Engineer: The target is a lipocalin-like domain-containing protein.

Target sequence: MTKGIEGRWEIVSWRQEYDDGRCVYPFGETLEGFIDYSRDSDAMFCVLSRKPRTAFTTGGQWDAADADKARAYDEYLTYAGRYSFDGEQVTHHIQQCIFPNWQGTAQRRKVVRTSDDEITLVARIEEGTSEARTAILAWRRAAGGRA

Starting minibinder: SAERERLRDLRRRSYEIALSDEDNPEDDLTPEEFRALRRLRRKFGEASRESEALIEVAERQQRRRRAARAQ

All structures and outcomes here are computed predictions, not laboratory measurements.

The first step is R49K. In the binder's helix 3, R49 forms a salt bridge with target E118. What happens?

Analyst: The modelled interface improves, and this design becomes the reference on which edits are built and judged. K49 keeps the bridge, while binder E46 now lies near target E17, a like charge. Lysine may fit the site better, but the contacts don't explain the gain.

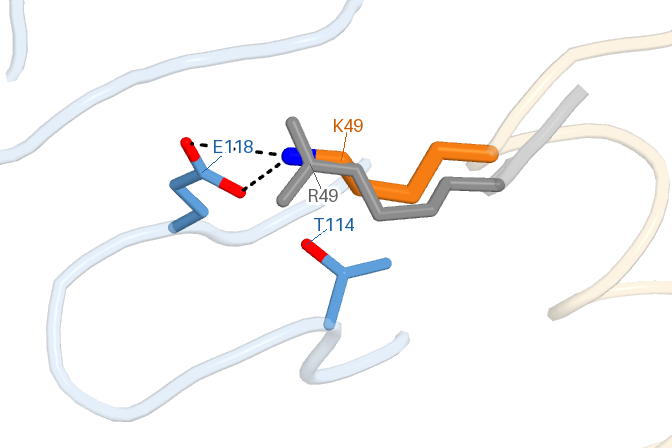
R49K beside target T114 and E118, with the old side chain gray, the new one orange and target residues blue. In every panel, a dashed line is a polar contact in that particular model; the description keeps to bonds found in a majority of the models.

Engineer: What about R41A+E50D+V57Y? R41 in helix 2 pairs with target E17. In helix 3, E50 rests against target T120 and A138, and V57 against target V112.

Analyst: The modelled interface deteriorates sharply, and the binder can no longer be placed reliably. A lost salt bridge, a shorter acid or a bulky tyrosine could each contribute, but their effects can't be separated.

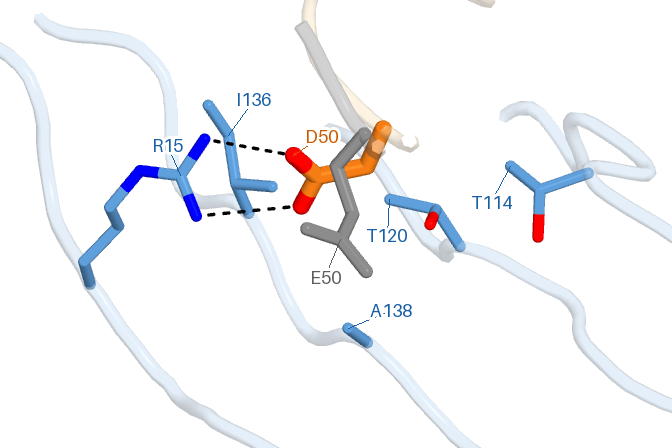
E50D with target R15, T114, T120, I136 and A138.

Engineer: And E50I alone, putting a hydrophobic residue where glutamate meets target T120 and A138?

Analyst: The modelled interface deteriorates. I50 only grazes target T120, I136 and A138. Binder R11 and L54 lose packing against target E17 and I136 respectively, and binder R64 nears the like-charged target K110. Binder E16 gains a bridge to target R124 and binder E46 leaves target E17, but looser packing may outweigh both.

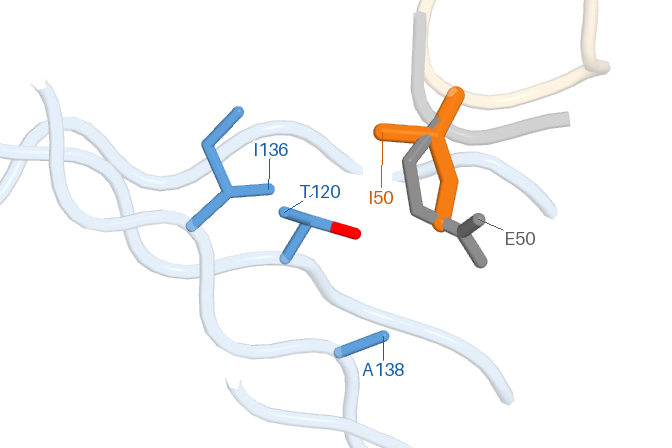
E50I with target T120, I136 and A138.

Engineer: L19 in helix 1 nestles against target K110, V122 and R124. How does L19Q fare?

Analyst: There is a large deterioration, with no dependable binding arrangement predicted. The target's valine and the hydrocarbon stems of its lysine and arginine probably form a greasy patch that suits leucine better than a polar amide.

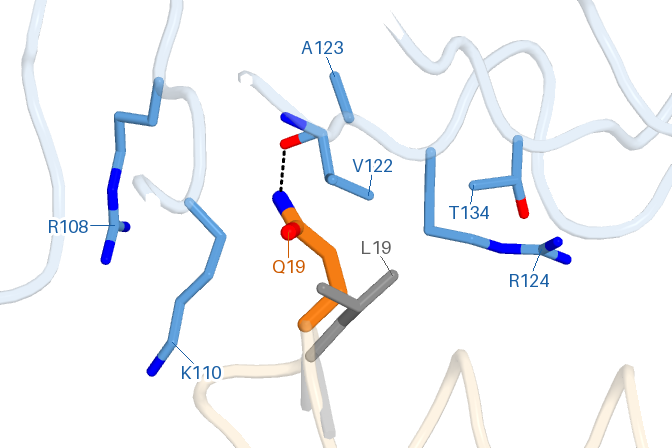
L19Q among target R108, K110, V122, A123, R124 and T134.

Engineer: Next is R8N+R11Y+D21W. In helix 1, R8 touches target D20 and G21, while R11 packs and pairs with target E17 and hydrogen-bonds to the backbone of target Y18. Loop residue D21 bridges to target R108.

Analyst: The modelled interface deteriorates badly, leaving the binder's position uncertain. Removing two salt bridges at once is a plausible cause, though no single edit can be blamed.

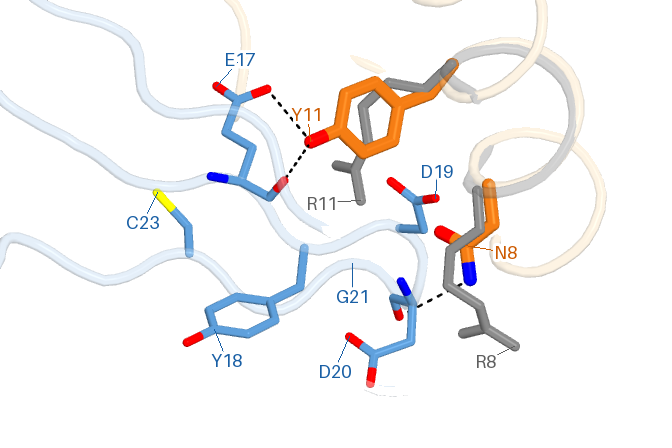
R11Y and R8N with target E17, Y18, D19, D20, G21 and C23.

Engineer: Y15 in helix 1 hydrogen-bonds to target E17 and lies against target T134. What does Y15K do?

Analyst: It makes the modelled interface deteriorate greatly. K15 still touches T134 and forms a salt bridge with E17, but binder R11 loses its own bridge and packing there, and binder R8 comes off target G21. Lysine may compete with R11 for the same carboxylate.

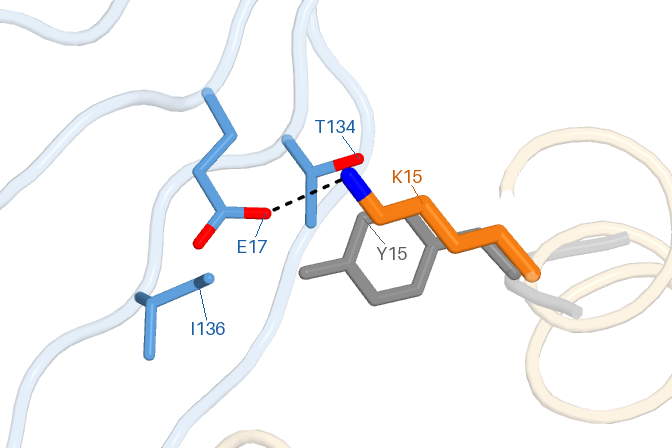
Y15K with target E17, T134 and I136.

Engineer: Binder loop residue E46 sits near target E17, acid beside acid. What comes of E46Q?

Analyst: The modelled interface is essentially unchanged, so the reference stays. Q46 makes no lasting target contact, and the repulsion it removes probably costs little.

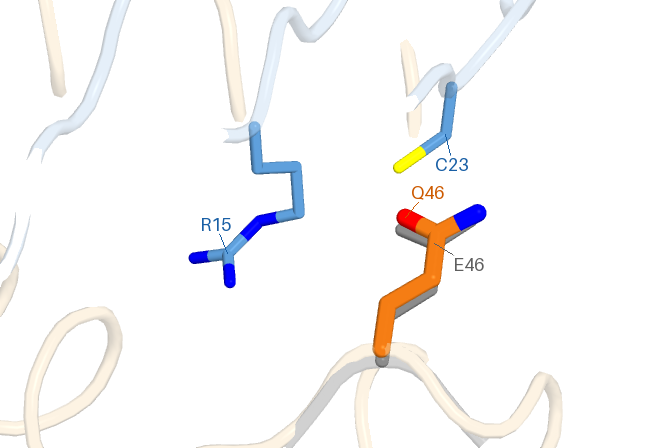
E46Q with target R15 and C23.

Engineer: What about L19W, enlarging the side chain that meets target K110, V122 and R124?

Analyst: The modelled interface deteriorates severely. W19 retains K110 and V122 but loses R124. Together with the glutamine result, this suggests the patch needs leucine's size and shape as well as its hydrophobicity.

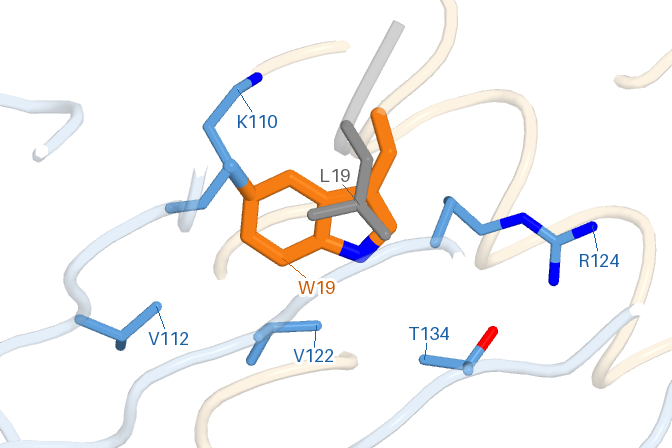
L19W among target K110, V112, V122, R124 and T134.

Engineer: And E46S, a small polar replacement for the acid near target E17?

Analyst: The modelled interface holds steady, and the edit isn't kept. Serine has no stable target partner, suggesting this loop position contributes little.

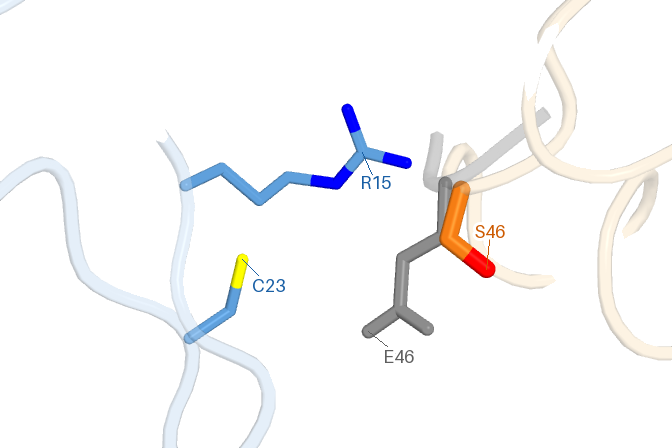
E46S with target R15 and C23.

Engineer: The next step is R8Y, where arginine rests on target D20 and G21.

Analyst: The modelled interface improves, and R8Y joins R49K in the reference. Y8 touches the same two residues, and binder E16 gains a salt bridge with target R124. Glycine leaves its backbone exposed, which may suit a ring or another nonpolar surface better than a flexible charged chain.

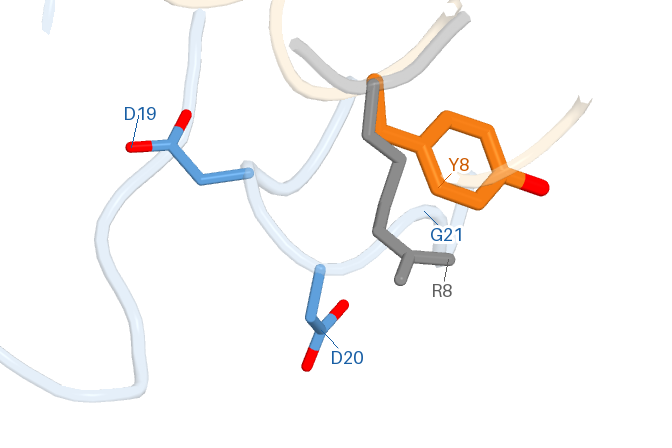
R8Y with target D19, D20 and G21.

Engineer: How about E3D+Y15W+V57E? E3 in helix 1 has no regular target contact, Y15 engages target E17 and T134, and V57 touches target V112.

Analyst: Together they make the modelled interface deteriorate. D3 remains unengaged. W15 spreads over target E17, D19, R124 and T134 without tyrosine's hydrogen bond. E57 touches target V112 and bridges to target K110, but approaches the acidic target E88. Binder Y8 loses target D20, and binder E16 loses its bridge. The lost contacts and added repulsion may outweigh the gains, though the edits aren't tested apart.

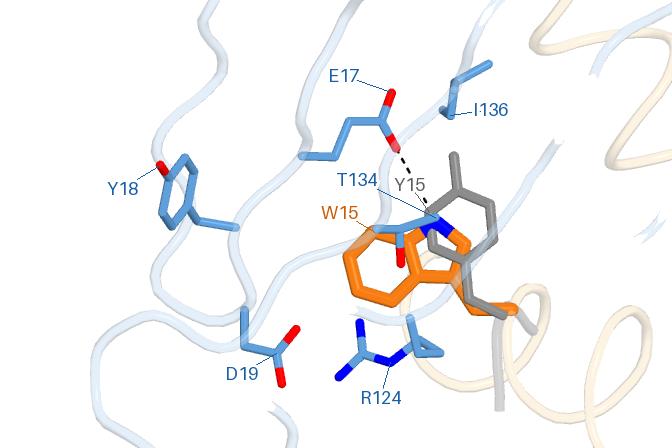
Y15W with target E17, Y18, D19, R124, T134 and I136.

Engineer: What does E50I do on the present reference, where glutamate still contacts target T120 and A138?

Analyst: This time the modelled interface stays about level, and E50 remains. I50 packs against T120, while binder R41 loses its bridge to target E17. The same edit was harmful before R8Y, so its effect appears to depend on the rest of the binder.

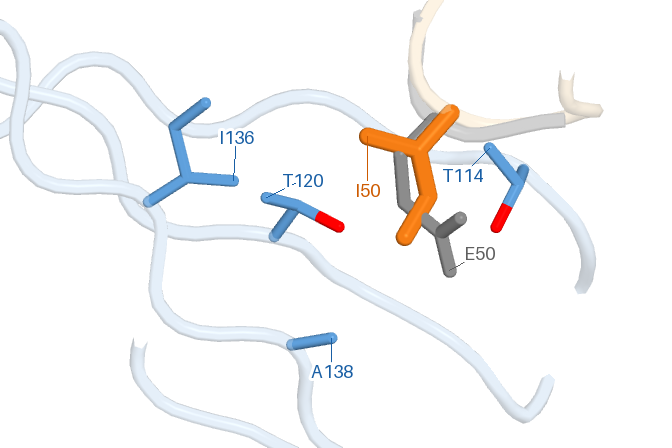
E50I with target T114, T120, I136 and A138.

Engineer: D21E lengthens the loop acid that pairs with target R108. What follows?

Analyst: There is no real change in the modelled interface, so the reference keeps aspartate. E21 makes the same salt bridge, suggesting that either length can deliver the charge.

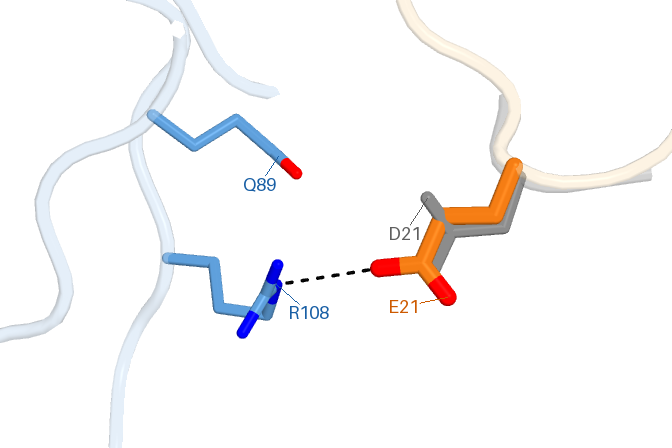
D21E with target Q89 and R108.

Engineer: A53 in helix 3 just brushes target V112 and T114. What about A53I?

Analyst: The modelled interface deteriorates steeply. I53 presses on T114, and three salt bridges vanish: binder E16, R41 and K49 with target R124, E17 and E118 respectively. Binder S48 and E50 pick up target R15 and S13, while binder R12 nears the like-charged target R124. The branched side chain probably lacks room and shifts the binder.

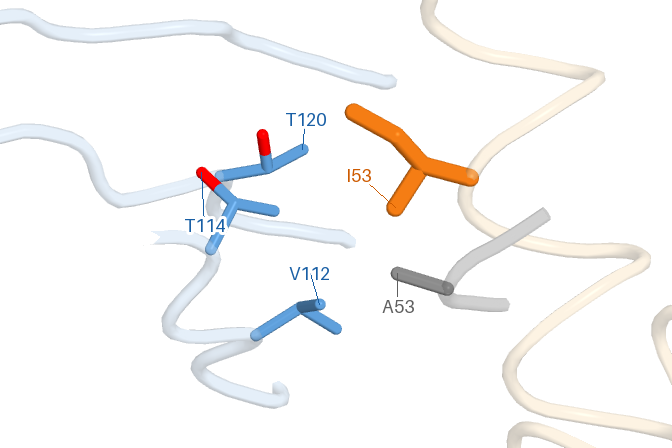
A53I with target V112, T114 and T120.

Engineer: And Y15H, replacing the ring that hydrogen-bonds to target E17 and touches target T134?

Analyst: The modelled interface is much the same, and tyrosine stays. H15 packs against both residues and hydrogen-bonds to T134, while binder Y8 loses target D20. A modest ring with a hydrogen bond seems sufficient here.

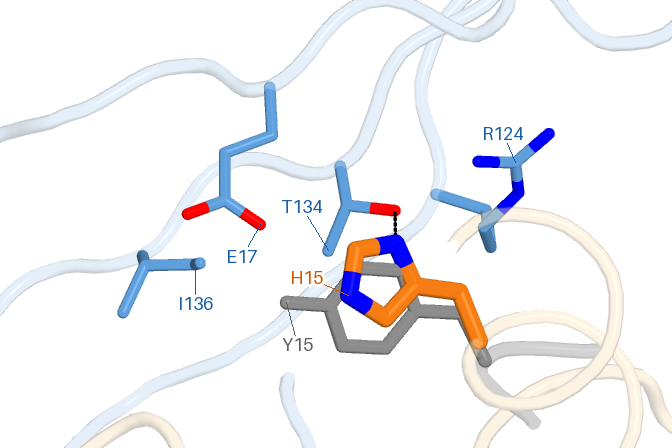
Y15H with target E17, R124, T134 and I136.

Engineer: Y8 covers target D20 and G21. How does Y8L compare?

Analyst: It leaves the modelled interface about even, so the reference is unchanged. L8 touches only G21, suggesting that covering this glycine matters more than having an aromatic ring.

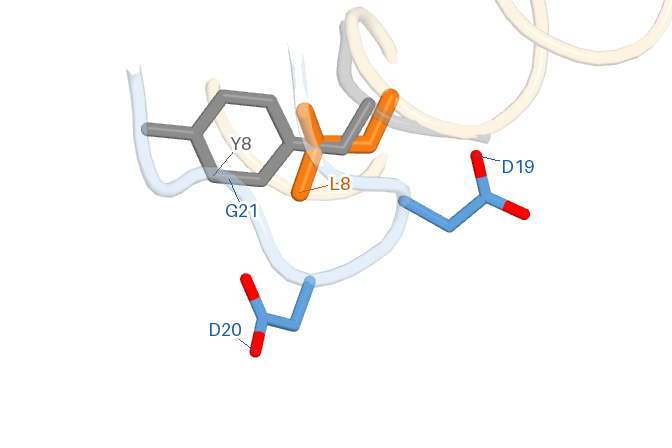
Y8L with target D19, D20 and G21.

Engineer: What of K49Y, at the lysine bridging to target E118?

Analyst: A large deterioration of the modelled interface follows. Y49 lies against E118 but cannot pair with its charge. Binder E50 loses target T120, and binder R41 approaches target R15, another positive residue. The bridge, which both arginine and lysine supply, probably helps position helix 3.

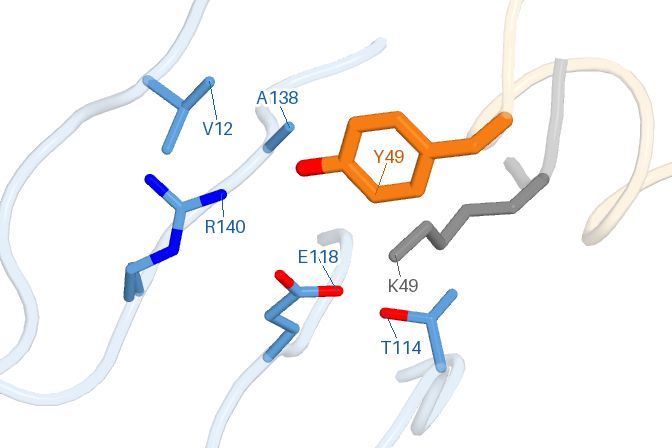
K49Y with target V12, T114, E118, A138 and R140.

Engineer: Next is E16L+R41Y+R60E. E16 in helix 1 bridges to target R124 but sits near the acidic target E127. R41 pairs with target E17, and R60 in helix 3 has no persistent target contact.

Analyst: The modelled interface improves, and all three edits enter the reference. L16 packs against R124, neither Y41 nor E60 holds a target contact, and binder E50 loses target A138. Leucine may help by keeping contact with R124 without repelling E127, but this step can't assign the credit.

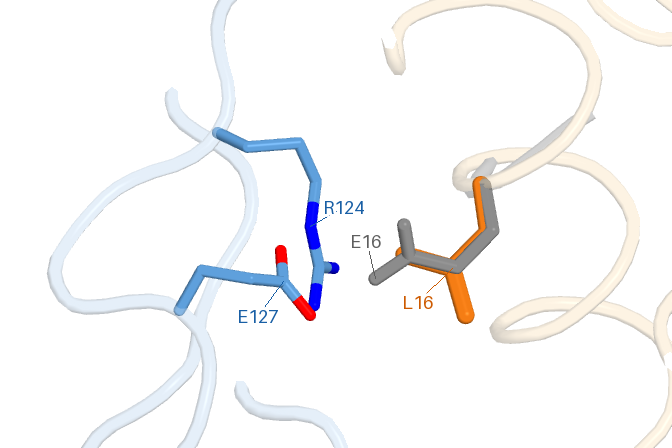
E16L with target R124 and E127.

Engineer: E46 has no consistent target partner in this reference. What does reversing its charge with E46R do?

Analyst: The modelled interface hardly changes, and the edit is left out. R46 finds no partner either, in keeping with a position peripheral to the interface.

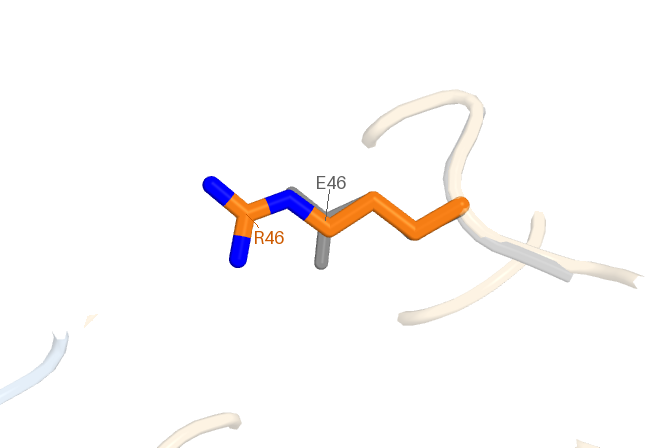
E46R, with no target residue near enough to be drawn.

Engineer: Which design comes out best overall?

Analyst: The one carrying R8Y+E16L+R41Y+R49K+R60E. Its modelled interface is greatly improved over the start and is predicted with confidence.

Final sequence: SAERERLYDLRRRSYLIALSDEDNPEDDLTPEEFRALRRLYRKFGEASKESEALIEVAEEQQRRRRAARAQ

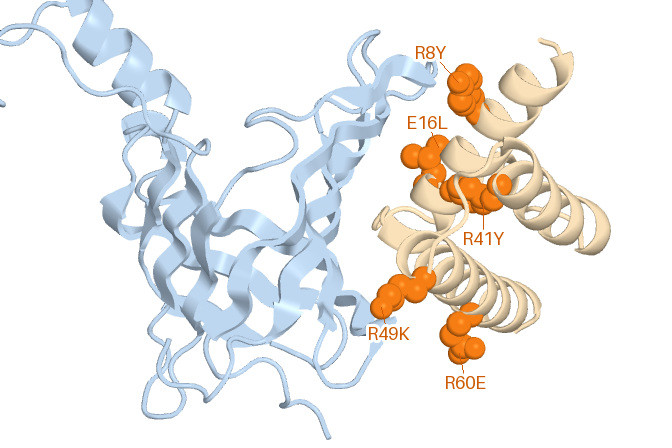
The whole final complex, with the target pale blue, the binder pale orange and side chains that differ from the start as orange spheres.

Engineer: So what does this target want from a binder?

Analyst: The predictions favor well-fitted packing from helices 1 and 3, flanked by salt bridges. On helix 1, that means tyrosine or leucine at 8 over target G21, and tyrosine or histidine at 15 against target E17 and T134. Leucine is preferred at 19, on target K110, V122 and R124. The best design also has R11 engaging target E17 and the Y18 backbone, R12 on target D19 and L16 on target R124, though none of these is tested alone. In the following loop, either acid at 21 pairs with target R108.

On helix 3, the predictions favor a positive residue at 49 for target E118, lysine over arginine, and a small one at 53. Binder E50, L54 and V57 rest on target T120, V122 and V112 respectively, and binder R64 pairs with target E88. Elsewhere, binder position 46 tolerates varied side chains, and the best design manages without a bridge from 41.

The predictions disfavor glutamine or tryptophan at binder position 19, isoleucine's bulk at 53, tyrosine in place of the charge at 49, and lysine at 15, where a new salt bridge appears to come at the expense of an existing one.